Biochemist: Which surface of the target does the binder cover, and what are the sequences?

Structural biologist: A mostly helical face of a Bacteroidota protein containing a co-chaperone DjlA N-terminal domain. The minibinder lies against it chiefly through helix 4, with some contact from helix 1. All structures and binding effects here come from computation, not experiment.

Target: MEISSNHLYQNLGKLFFAVAAADNVVRDEEFNALSNLIVSHWRDLDDVKDDFGTDASYQIEIVFEWLKEQFLDAETCFQQFVDFKSDHESLFNSKINRTIWRTVLTIADSFHGTNKDERAMLDKIKQILH

Starting binder: MSEKEREEREELISKFLFGLSKYMRELSELLKKVSSEKIKKDIEDLIFRIEEYKKEIEENKEEKLKNIDEVQETVLELFIQMKKLKRLV

A model of the two together, with the target as the first chain:
């Protein structure tokens, strides 16, 4: 089965949610600002259209929204991303990996200082993105 | 699978079924606003697919509990398709 760029962006939503939720609660008033900030890193890389003309960056946004509504824990979402990357390494070229890392750092900076749980997750992500 | 893990997965299945029902209601409301025959057809097809998947979960609960990640991926994909249609309207 061919994996589309949509699956990549869906799993990026899982990763970004995991980083955002690692230090606990993403409140509703912070959610929209954080979502917009995440999406901004992906707007220029958006070269995929599906049958409905939806931007890939929009898919990251709506996946992030959905995961928040499901109250999934951060570790579960992180592991799902890790499993996806392990199975689909060819989707993760150097440009994609750099953009992922910048996005993750932006999420971490959105909270007042990087705490121990966030740093542990950032270290894991750095290893995975090589 | 531990008893605690099973309880967590059952809770997730309930949330997913509730979500699927919500998506069908939202799509039914969207259908009232649309004049394009192509978009109407796409909405109707998605409602049907969601209804069939709800039945599949309800009729195969043990299998779905064992394969909860696949259920999550399918429900997420259906949600994404709904959001794409709502954006077109």
């Amino acid at each position: 089965m061919e994996i589309s760029s949509n699956h990549l962006y869906q799993n990026l939503g899982k990763l970004f949610f995991a980083v955002a939720a690692a230090d606990n609660v993403v409140r509703d008033e912070e959610f929209n600002a954080l979502s917009n900030l995440i999406v901004s890193h992906w707007r220029d890389l958006d070269d995929v259209k599906d049958d409905f003309g939806t931007d890939a960056s929009y898919q990251i946004e709506i996946v992030f929204e959905w995961l928040k509504e499901q109250f999934l824990d951060a570790e579960t979402c992180f592991q799902q991303f890790v499993d996806f990357k392990s199975d689909h390494e060819s989707l993760f070229n150097s440009k994609i990996n750099r953009t992922i890392w910048r996005t993750v750092l932006t999420i971490a900076d959105s909270f007042h200082g990087t705490n121990k749980d966030e740093r542990a997750m950032l270290d894991k992500i750095k290893q995975i993105l090589h | 699978m531990s008893e605690k893990e099973r309880e967590e997965r059952e809770e997730l299945i309930s949330k997913f079924l509730f979500g699927l029902s919500k998506y069908m209601r939202e799509l039914s409301e969207l259908l009232k606003k649309v004049s394009s025959e192509k978009i109407k057809k796409d909405i109707e097809d998605l409602i049907f697919r969601i209804e069939e998947y709800k039945k599949e979960i309800e009729e195969n609960k043990e299998e779905k509990l064992k394969n909860i990640d696949e259920v999550q991926e399918t429900v997420l994909e259906l949600f994404i398709q709904m959001k794409k249609l709502k954006r077109l309207v």

Each candidate is compared with the template, the best design so far.

Biochemist: Is Glu73→Val likely to make the binder stickier?

Structural biologist: No, likely far less sticky. Glu73 on helix 4 forms a salt bridge with target Lys14, whereas valine makes no steady contact. Losing that charge pair probably explains the drop.

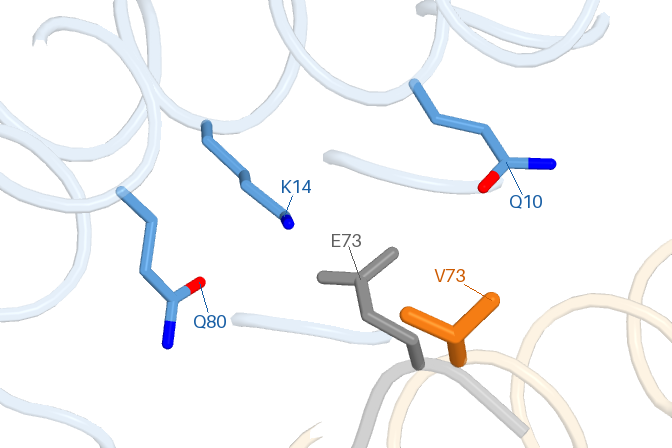
Glu73→Val near target Gln10, Lys14 and Gln80, with the old side chain gray, the new one orange and target residues blue. In every panel, a dashed line is a polar contact in that particular model; only those that persist from model to model count as bonds in the text.

Biochemist: Before I order Leu76→Gln, does it hurt binding?

Structural biologist: Yes, predicted binding suffers badly. Leu76 on helix 4 rests against target Val63 and Trp66. Glutamine reaches both, but presumably its polar amide suits that greasy patch poorly.

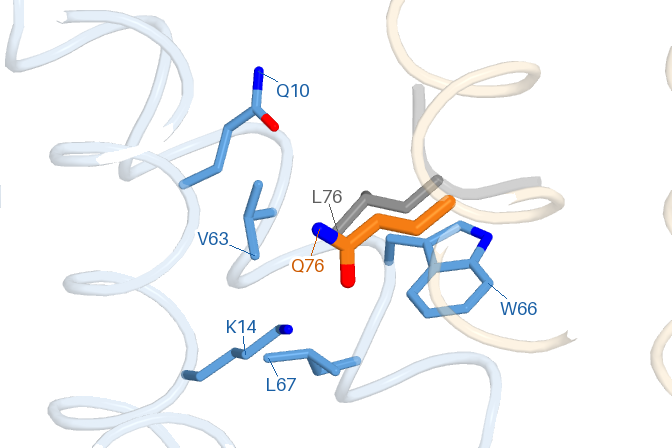
Leu76→Gln beside target Val63, Trp66 and Leu67.

Biochemist: If I drop Gln81→Lys from the panel, do I miss a better binder?

Structural biologist: No, it is expected to bind about the same. Although position 81 is on helix 4, neither side chain has a steady target contact.

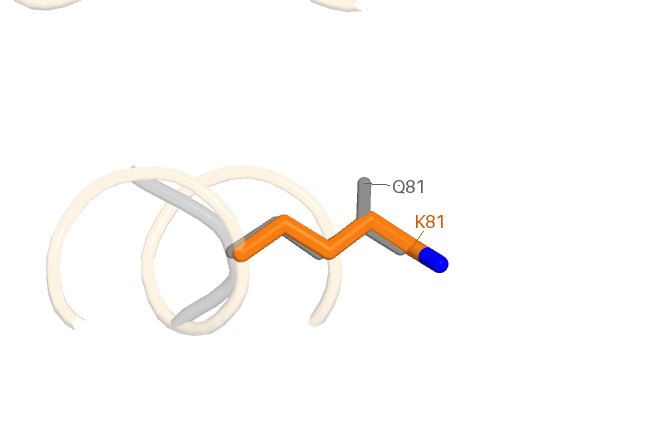
Gln81→Lys, with no target residue near enough to draw.

Biochemist: Does Lys15→Glu/Leu76→Asn tighten the grip?

Structural biologist: No, the modelled grip is far weaker, and the binder sits differently. Lys15 on helix 1 only grazes target Gln70 and Phe71, while Glu15 hydrogen-bonds to target Gln10 and takes over Leu76's partners, Val63 and Trp66. Asn76 ends up at target Phe52. Either mutation could be responsible.

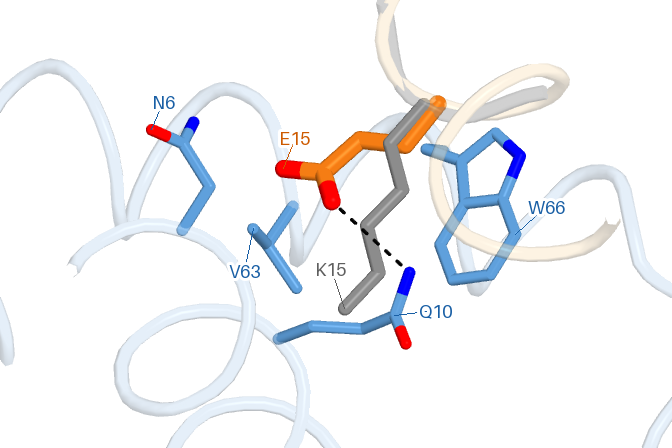
Lys15→Glu near target Gln10, Val63 and Trp66, with the old binder laid onto the new pose.

Biochemist: Would Tyr23→Lys/Leu85→Ile harm binding?

Structural biologist: No, the pair is predicted to be essentially neutral. Tyr23 on helix 1 hydrogen-bonds to target Trp66 and lysine does not; neither residue at 85 on helix 4 makes steady contact. The binder shifts, losing Gln72's contacts and the Glu73 salt bridge, while Leu76 gains target Gln10 and Ile62, and Ile80 gains target Tyr58. That packing may compensate.

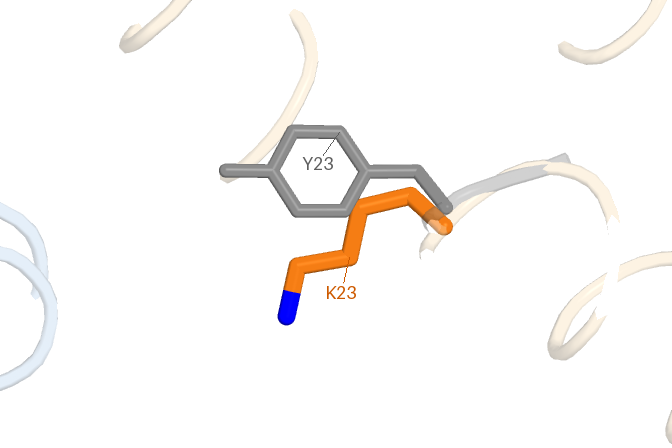
Tyr23→Lys, with the old binder laid onto the new pose and no target residue near enough to draw.

Biochemist: I'm tempted to skip Phe79→Ala. Would I lose a better binder?

Structural biologist: No, skip it; predicted binding declines. The Phe79 ring on helix 4 lies against target Ile62 and Trp66. Alanine hardly reaches Trp66, probably leaving that hydrophobic surface underfilled.

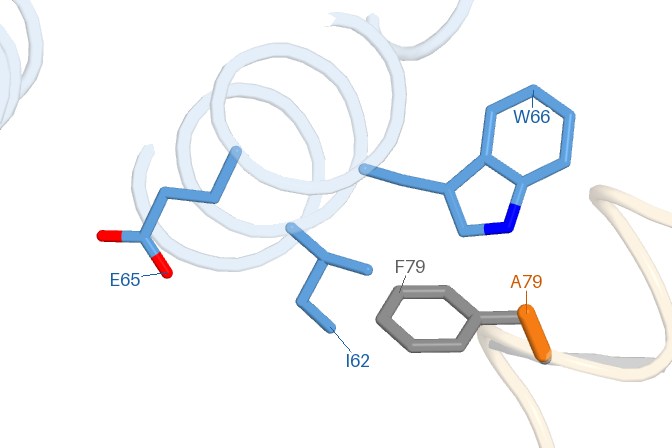
Phe79→Ala beside target Ile62, Glu65 and Trp66.

Biochemist: Is Gln72→Glu likely to stick better?

Structural biologist: No, likely worse. Both side chains at this helix 4 position touch target Trp66 and hydrogen-bond to target Gln80, but the neighboring Glu73 loses its bridge to target Lys14. The added charge may disturb that pairing.

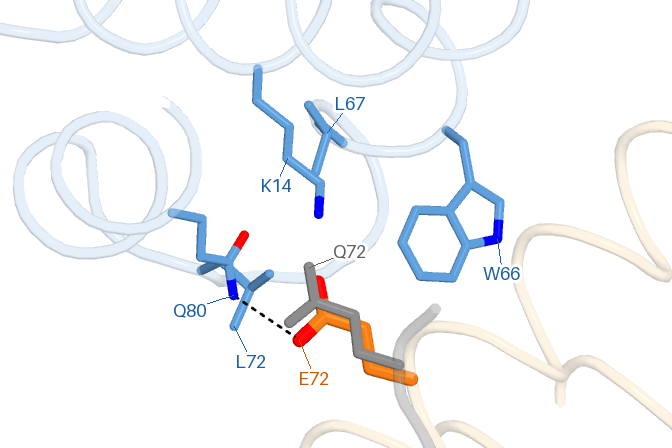
Gln72→Glu near target Lys14, Trp66 and Gln80.

Biochemist: Before Lys15→Arg/Phe79→Tyr goes on the order sheet, does it hurt?

Structural biologist: No, it is predicted to help, and this becomes the template. Where lysine only brushed the target, Arg15 hydrogen-bonds to the backbone of its Gln70 and leans on its Phe71. Tyr79 preserves the ring's contacts with target Ile62 and Trp66. Binder Phe16 also gains target Gln70, and binder Arg87 pairs with target Asp55. The two mutations' contributions can't be separated.

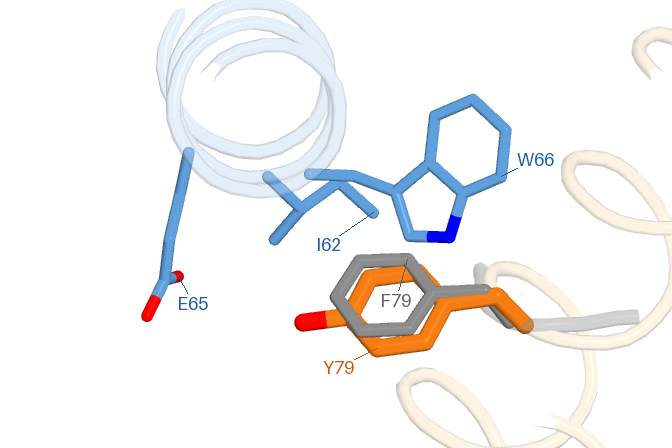
Phe79→Tyr beside target Ile62, Glu65 and Trp66.

Biochemist: Would leaving out Asp42→His/Glu77→Gln mean missing a better binder?

Structural biologist: Yes, keep it; it is expected to bind better and becomes the template. Gln77 on helix 4 hydrogen-bonds to target Gln10, where glutamate had no steady contact. Position 42 on helix 2 has none before or after. The new bond is a plausible cause, but so is removing two negative charges near an acidic target.

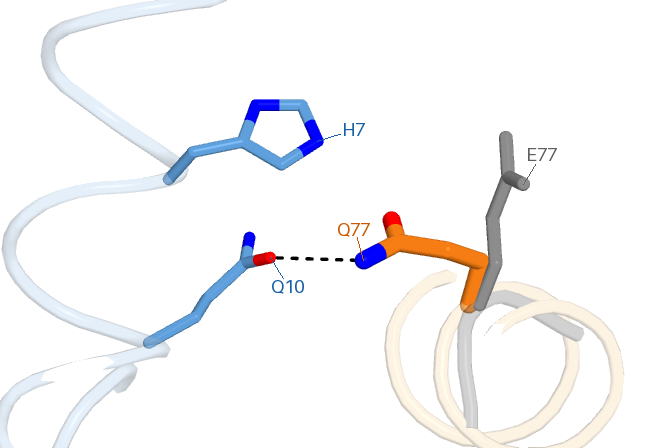
Glu77→Gln near target His7 and Gln10.

Biochemist: Should Leu76→Thr/Lys84→Gln make it stickier?

Structural biologist: No, likely unchanged, so the template stays. The smaller Thr76 keeps target Trp66 but loses Val63. In this template, Lys84 on helix 4 touches the target loop residues Asp50, Phe52 and Thr54, forming a salt bridge with Asp50. Gln84 substitutes a hydrogen bond and lets go of Thr54. Both mutations could be neutral, or they could cancel.

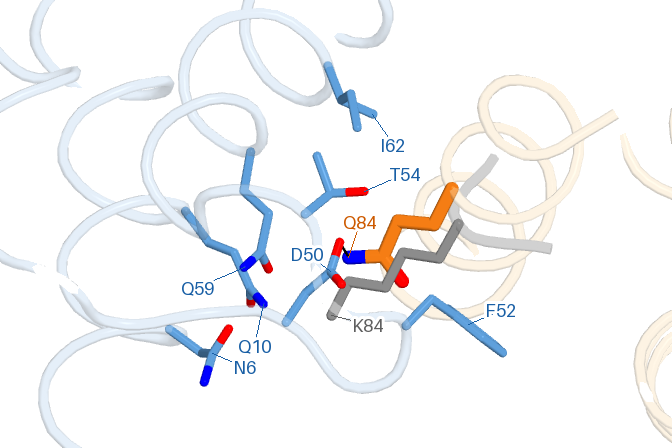
Lys84→Gln near target Asp50, Phe52 and Thr54.

Biochemist: Is there a binding penalty for Arg15→Met/Leu76→Ile?

Structural biologist: Yes, a large predicted one. Met15 touches target Gln70 but loses the backbone bond and Phe71. Ile76 keeps target Trp66 and trades Val63 for Gln10. The binder shifts, and its Leu12 and Gln72 leave target Leu72. Isoleucine's branching may fit poorly, though methionine could share the blame.

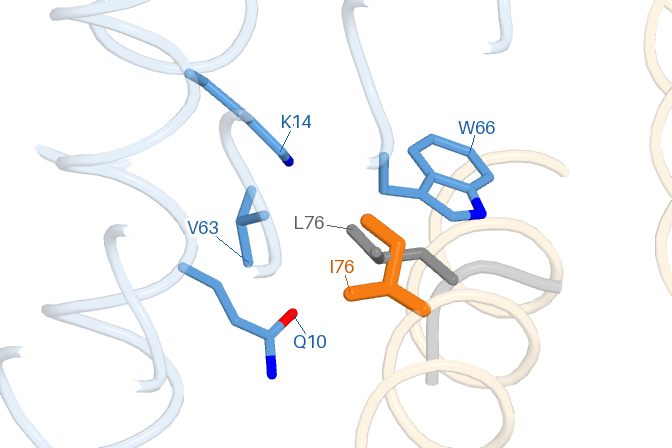
Leu76→Ile near target Gln10, Val63 and Trp66.

Biochemist: Do I pass up a better binder by dropping Leu12→Ile/Ile80→His?

Structural biologist: No, computed binding falls sharply. Leu12 on helix 1 rests on target Leu72, which isoleucine scarcely reaches. Ile80 on helix 4 touches target Gln10; histidine adds a hydrogen bond there and contacts target Ile62, but binder Leu88 loses target Phe52. Lost hydrophobic packing may outweigh the new bond, with neither mutation isolated.

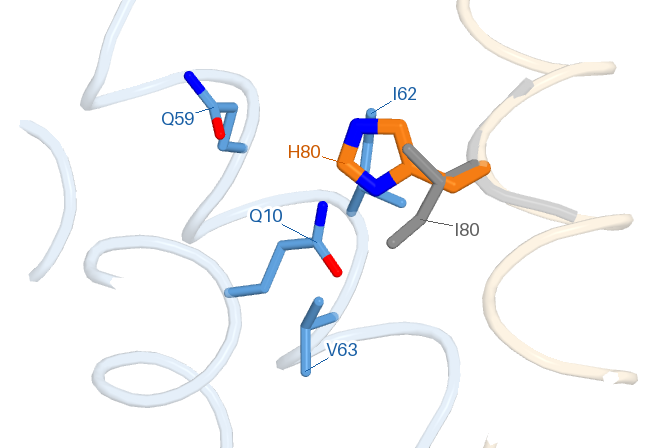
Ile80→His near target Gln10, Ile62 and Val63.

Biochemist: Is Glu8→Lys likely to strengthen the hold?

Structural biologist: No, likely about the same. Glu8 on helix 1 has no steady contact, and lysine merely skims target Asp73, apparently too loosely for the opposite charges to matter.

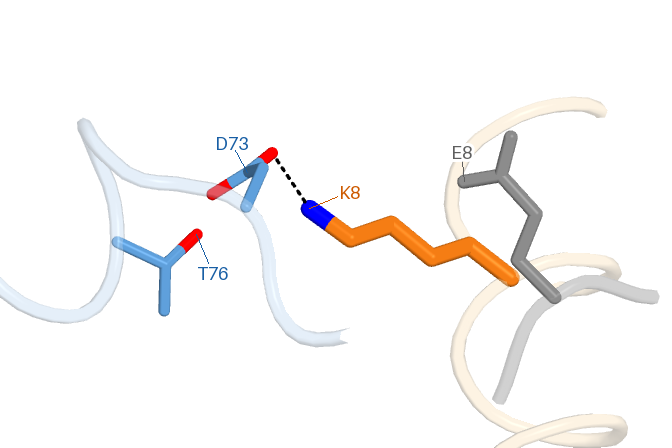
Glu8→Lys near target Asp73 and Thr76.

Biochemist: Before I order Lys84→Gln alone, does it hurt binding?

Structural biologist: No, it helps in the prediction and becomes the template. Glutamine again replaces the salt bridge to target Asp50 with a hydrogen bond and stays on Phe52. Binder His42 gains target Phe52, binder Ile80 gains target Val63, and binder Lys83 pairs with target Glu65. The shorter, neutral side chain may let the helices settle better. This also suggests Thr76 cancelled the benefit earlier.

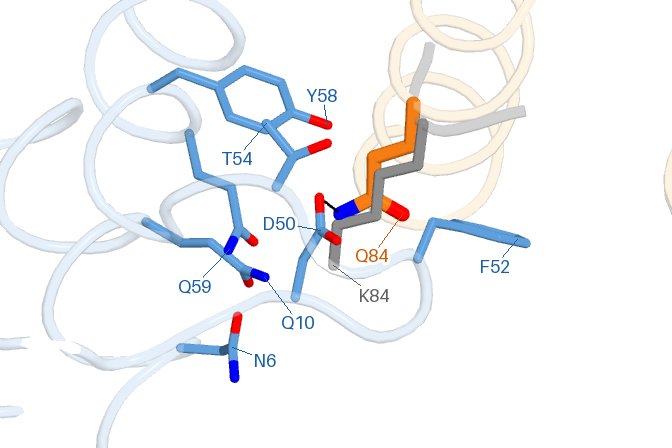
Lys84→Gln near target Asp50, Phe52, Thr54 and Tyr58.

Biochemist: And if I cut Leu76→Arg/Arg87→Leu, am I missing an improvement?

Structural biologist: No, cut it; predicted binding is far worse. Arg76 retains leucine's contacts with target Val63 and Trp66 but brings a positive charge close to target Lys14. Arg87 on helix 4 lies along target Thr54 and Tyr58, whereas leucine only grazes Thr54. Repulsion and lost packing could both contribute.

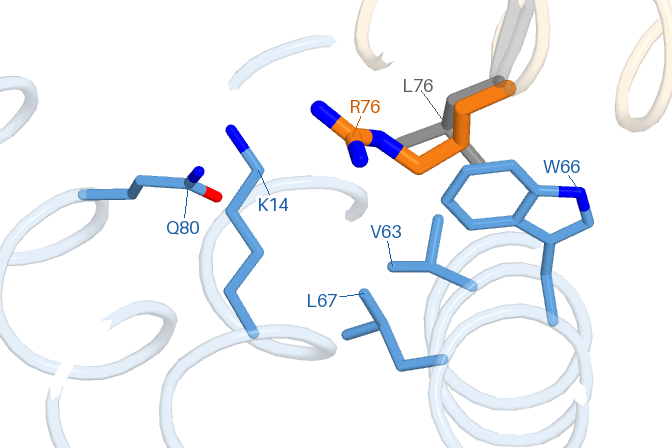
Leu76→Arg near target Lys14, Val63 and Trp66.

Biochemist: Does Val75→Leu/Gln84→Ile promise a stickier binder?

Structural biologist: No, likely a less sticky one. Valine and leucine at 75 on helix 4 both contact target Trp66. Ile84 keeps target Phe52 but cannot hydrogen-bond to Asp50, and binder Ile80 and Arg87 lose target Val63 and Thr54, respectively. The missing polar partner is a reasonable suspect, though Leu75 may contribute.

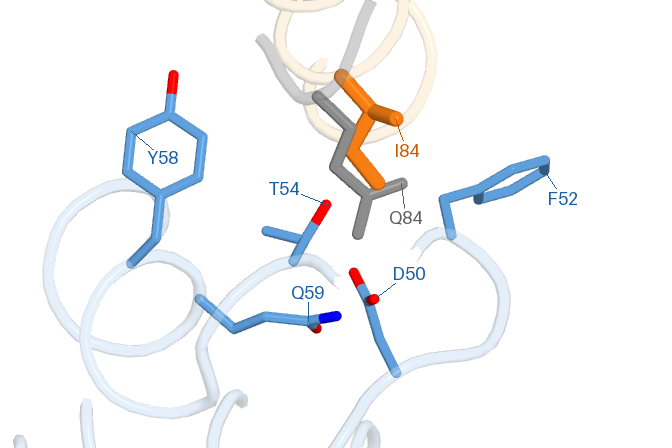
Gln84→Ile near target Asp50, Phe52 and Thr54.

Biochemist: Would Arg15→Leu damage binding?

Structural biologist: No, it is modelled as essentially neutral, so Arg15 stays. Leucine loses the backbone hydrogen bond to target Gln70 and hardly touches that residue, so the bond seems dispensable here. That casts more suspicion on Ile76 in the pairing with Met15.

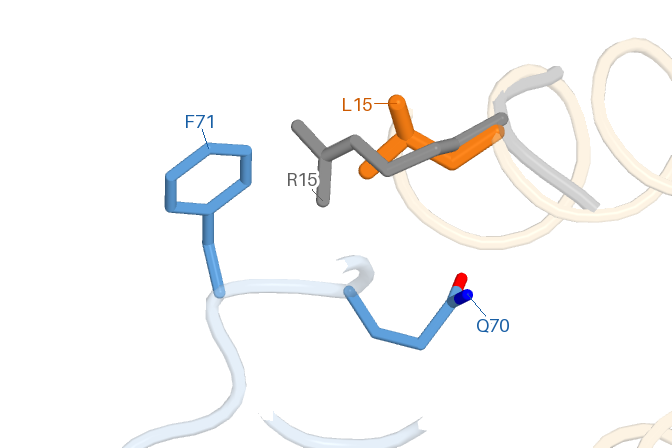
Arg15→Leu near target Gln70 and Phe71.

Biochemist: Which design comes out best overall?

Structural biologist: The template carrying Lys15→Arg/Asp42→His/Glu77→Gln/Phe79→Tyr/Lys84→Gln. It is predicted to bind far better than the starting design, with a confidently modelled interface.

Its sequence: MSEKEREEREELISRFLFGLSKYMRELSELLKKVSSEKIKKHIEDLIFRIEEYKKEIEENKEEKLKNIDEVQETVLQLYIQMKQLKRLV

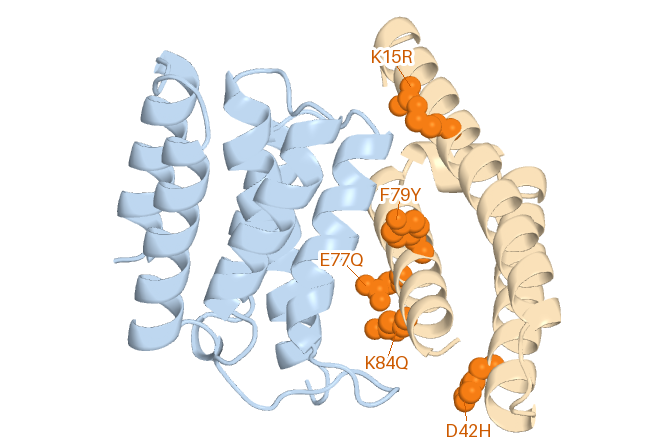
The whole final complex, with the target pale blue, the binder pale orange and side chains that differ from the start as orange spheres.

Biochemist: So what does this target want from a binder?

Structural biologist: The predictions favor a helix that covers target Ile62, Val63 and Trp66 with well-fitted hydrophobic side chains, especially leucine at binder position 76 and an aromatic ring at 79, flanked by Val75 and Ile80. Around that core they favor Glu73 opposite target Lys14, neutral Gln72 at target Gln80, and Gln84 at the target's Asp50 and Phe52 loop. Gln77 facing target Gln10, Arg87 along target Tyr58 and Leu12 on target Leu72 look useful, though that evidence comes only from paired mutations. Binder positions 8 and 81 seem tolerant, and 15 accepts arginine or leucine.

The models argue against polar, charged or beta-branched replacements for Leu76, shrinking 79 to alanine, putting an acid at 72 or replacing Glu73 with valine. Nor do they always reward a salt bridge: at 84, a neutral hydrogen-bonding side chain is expected to bind better.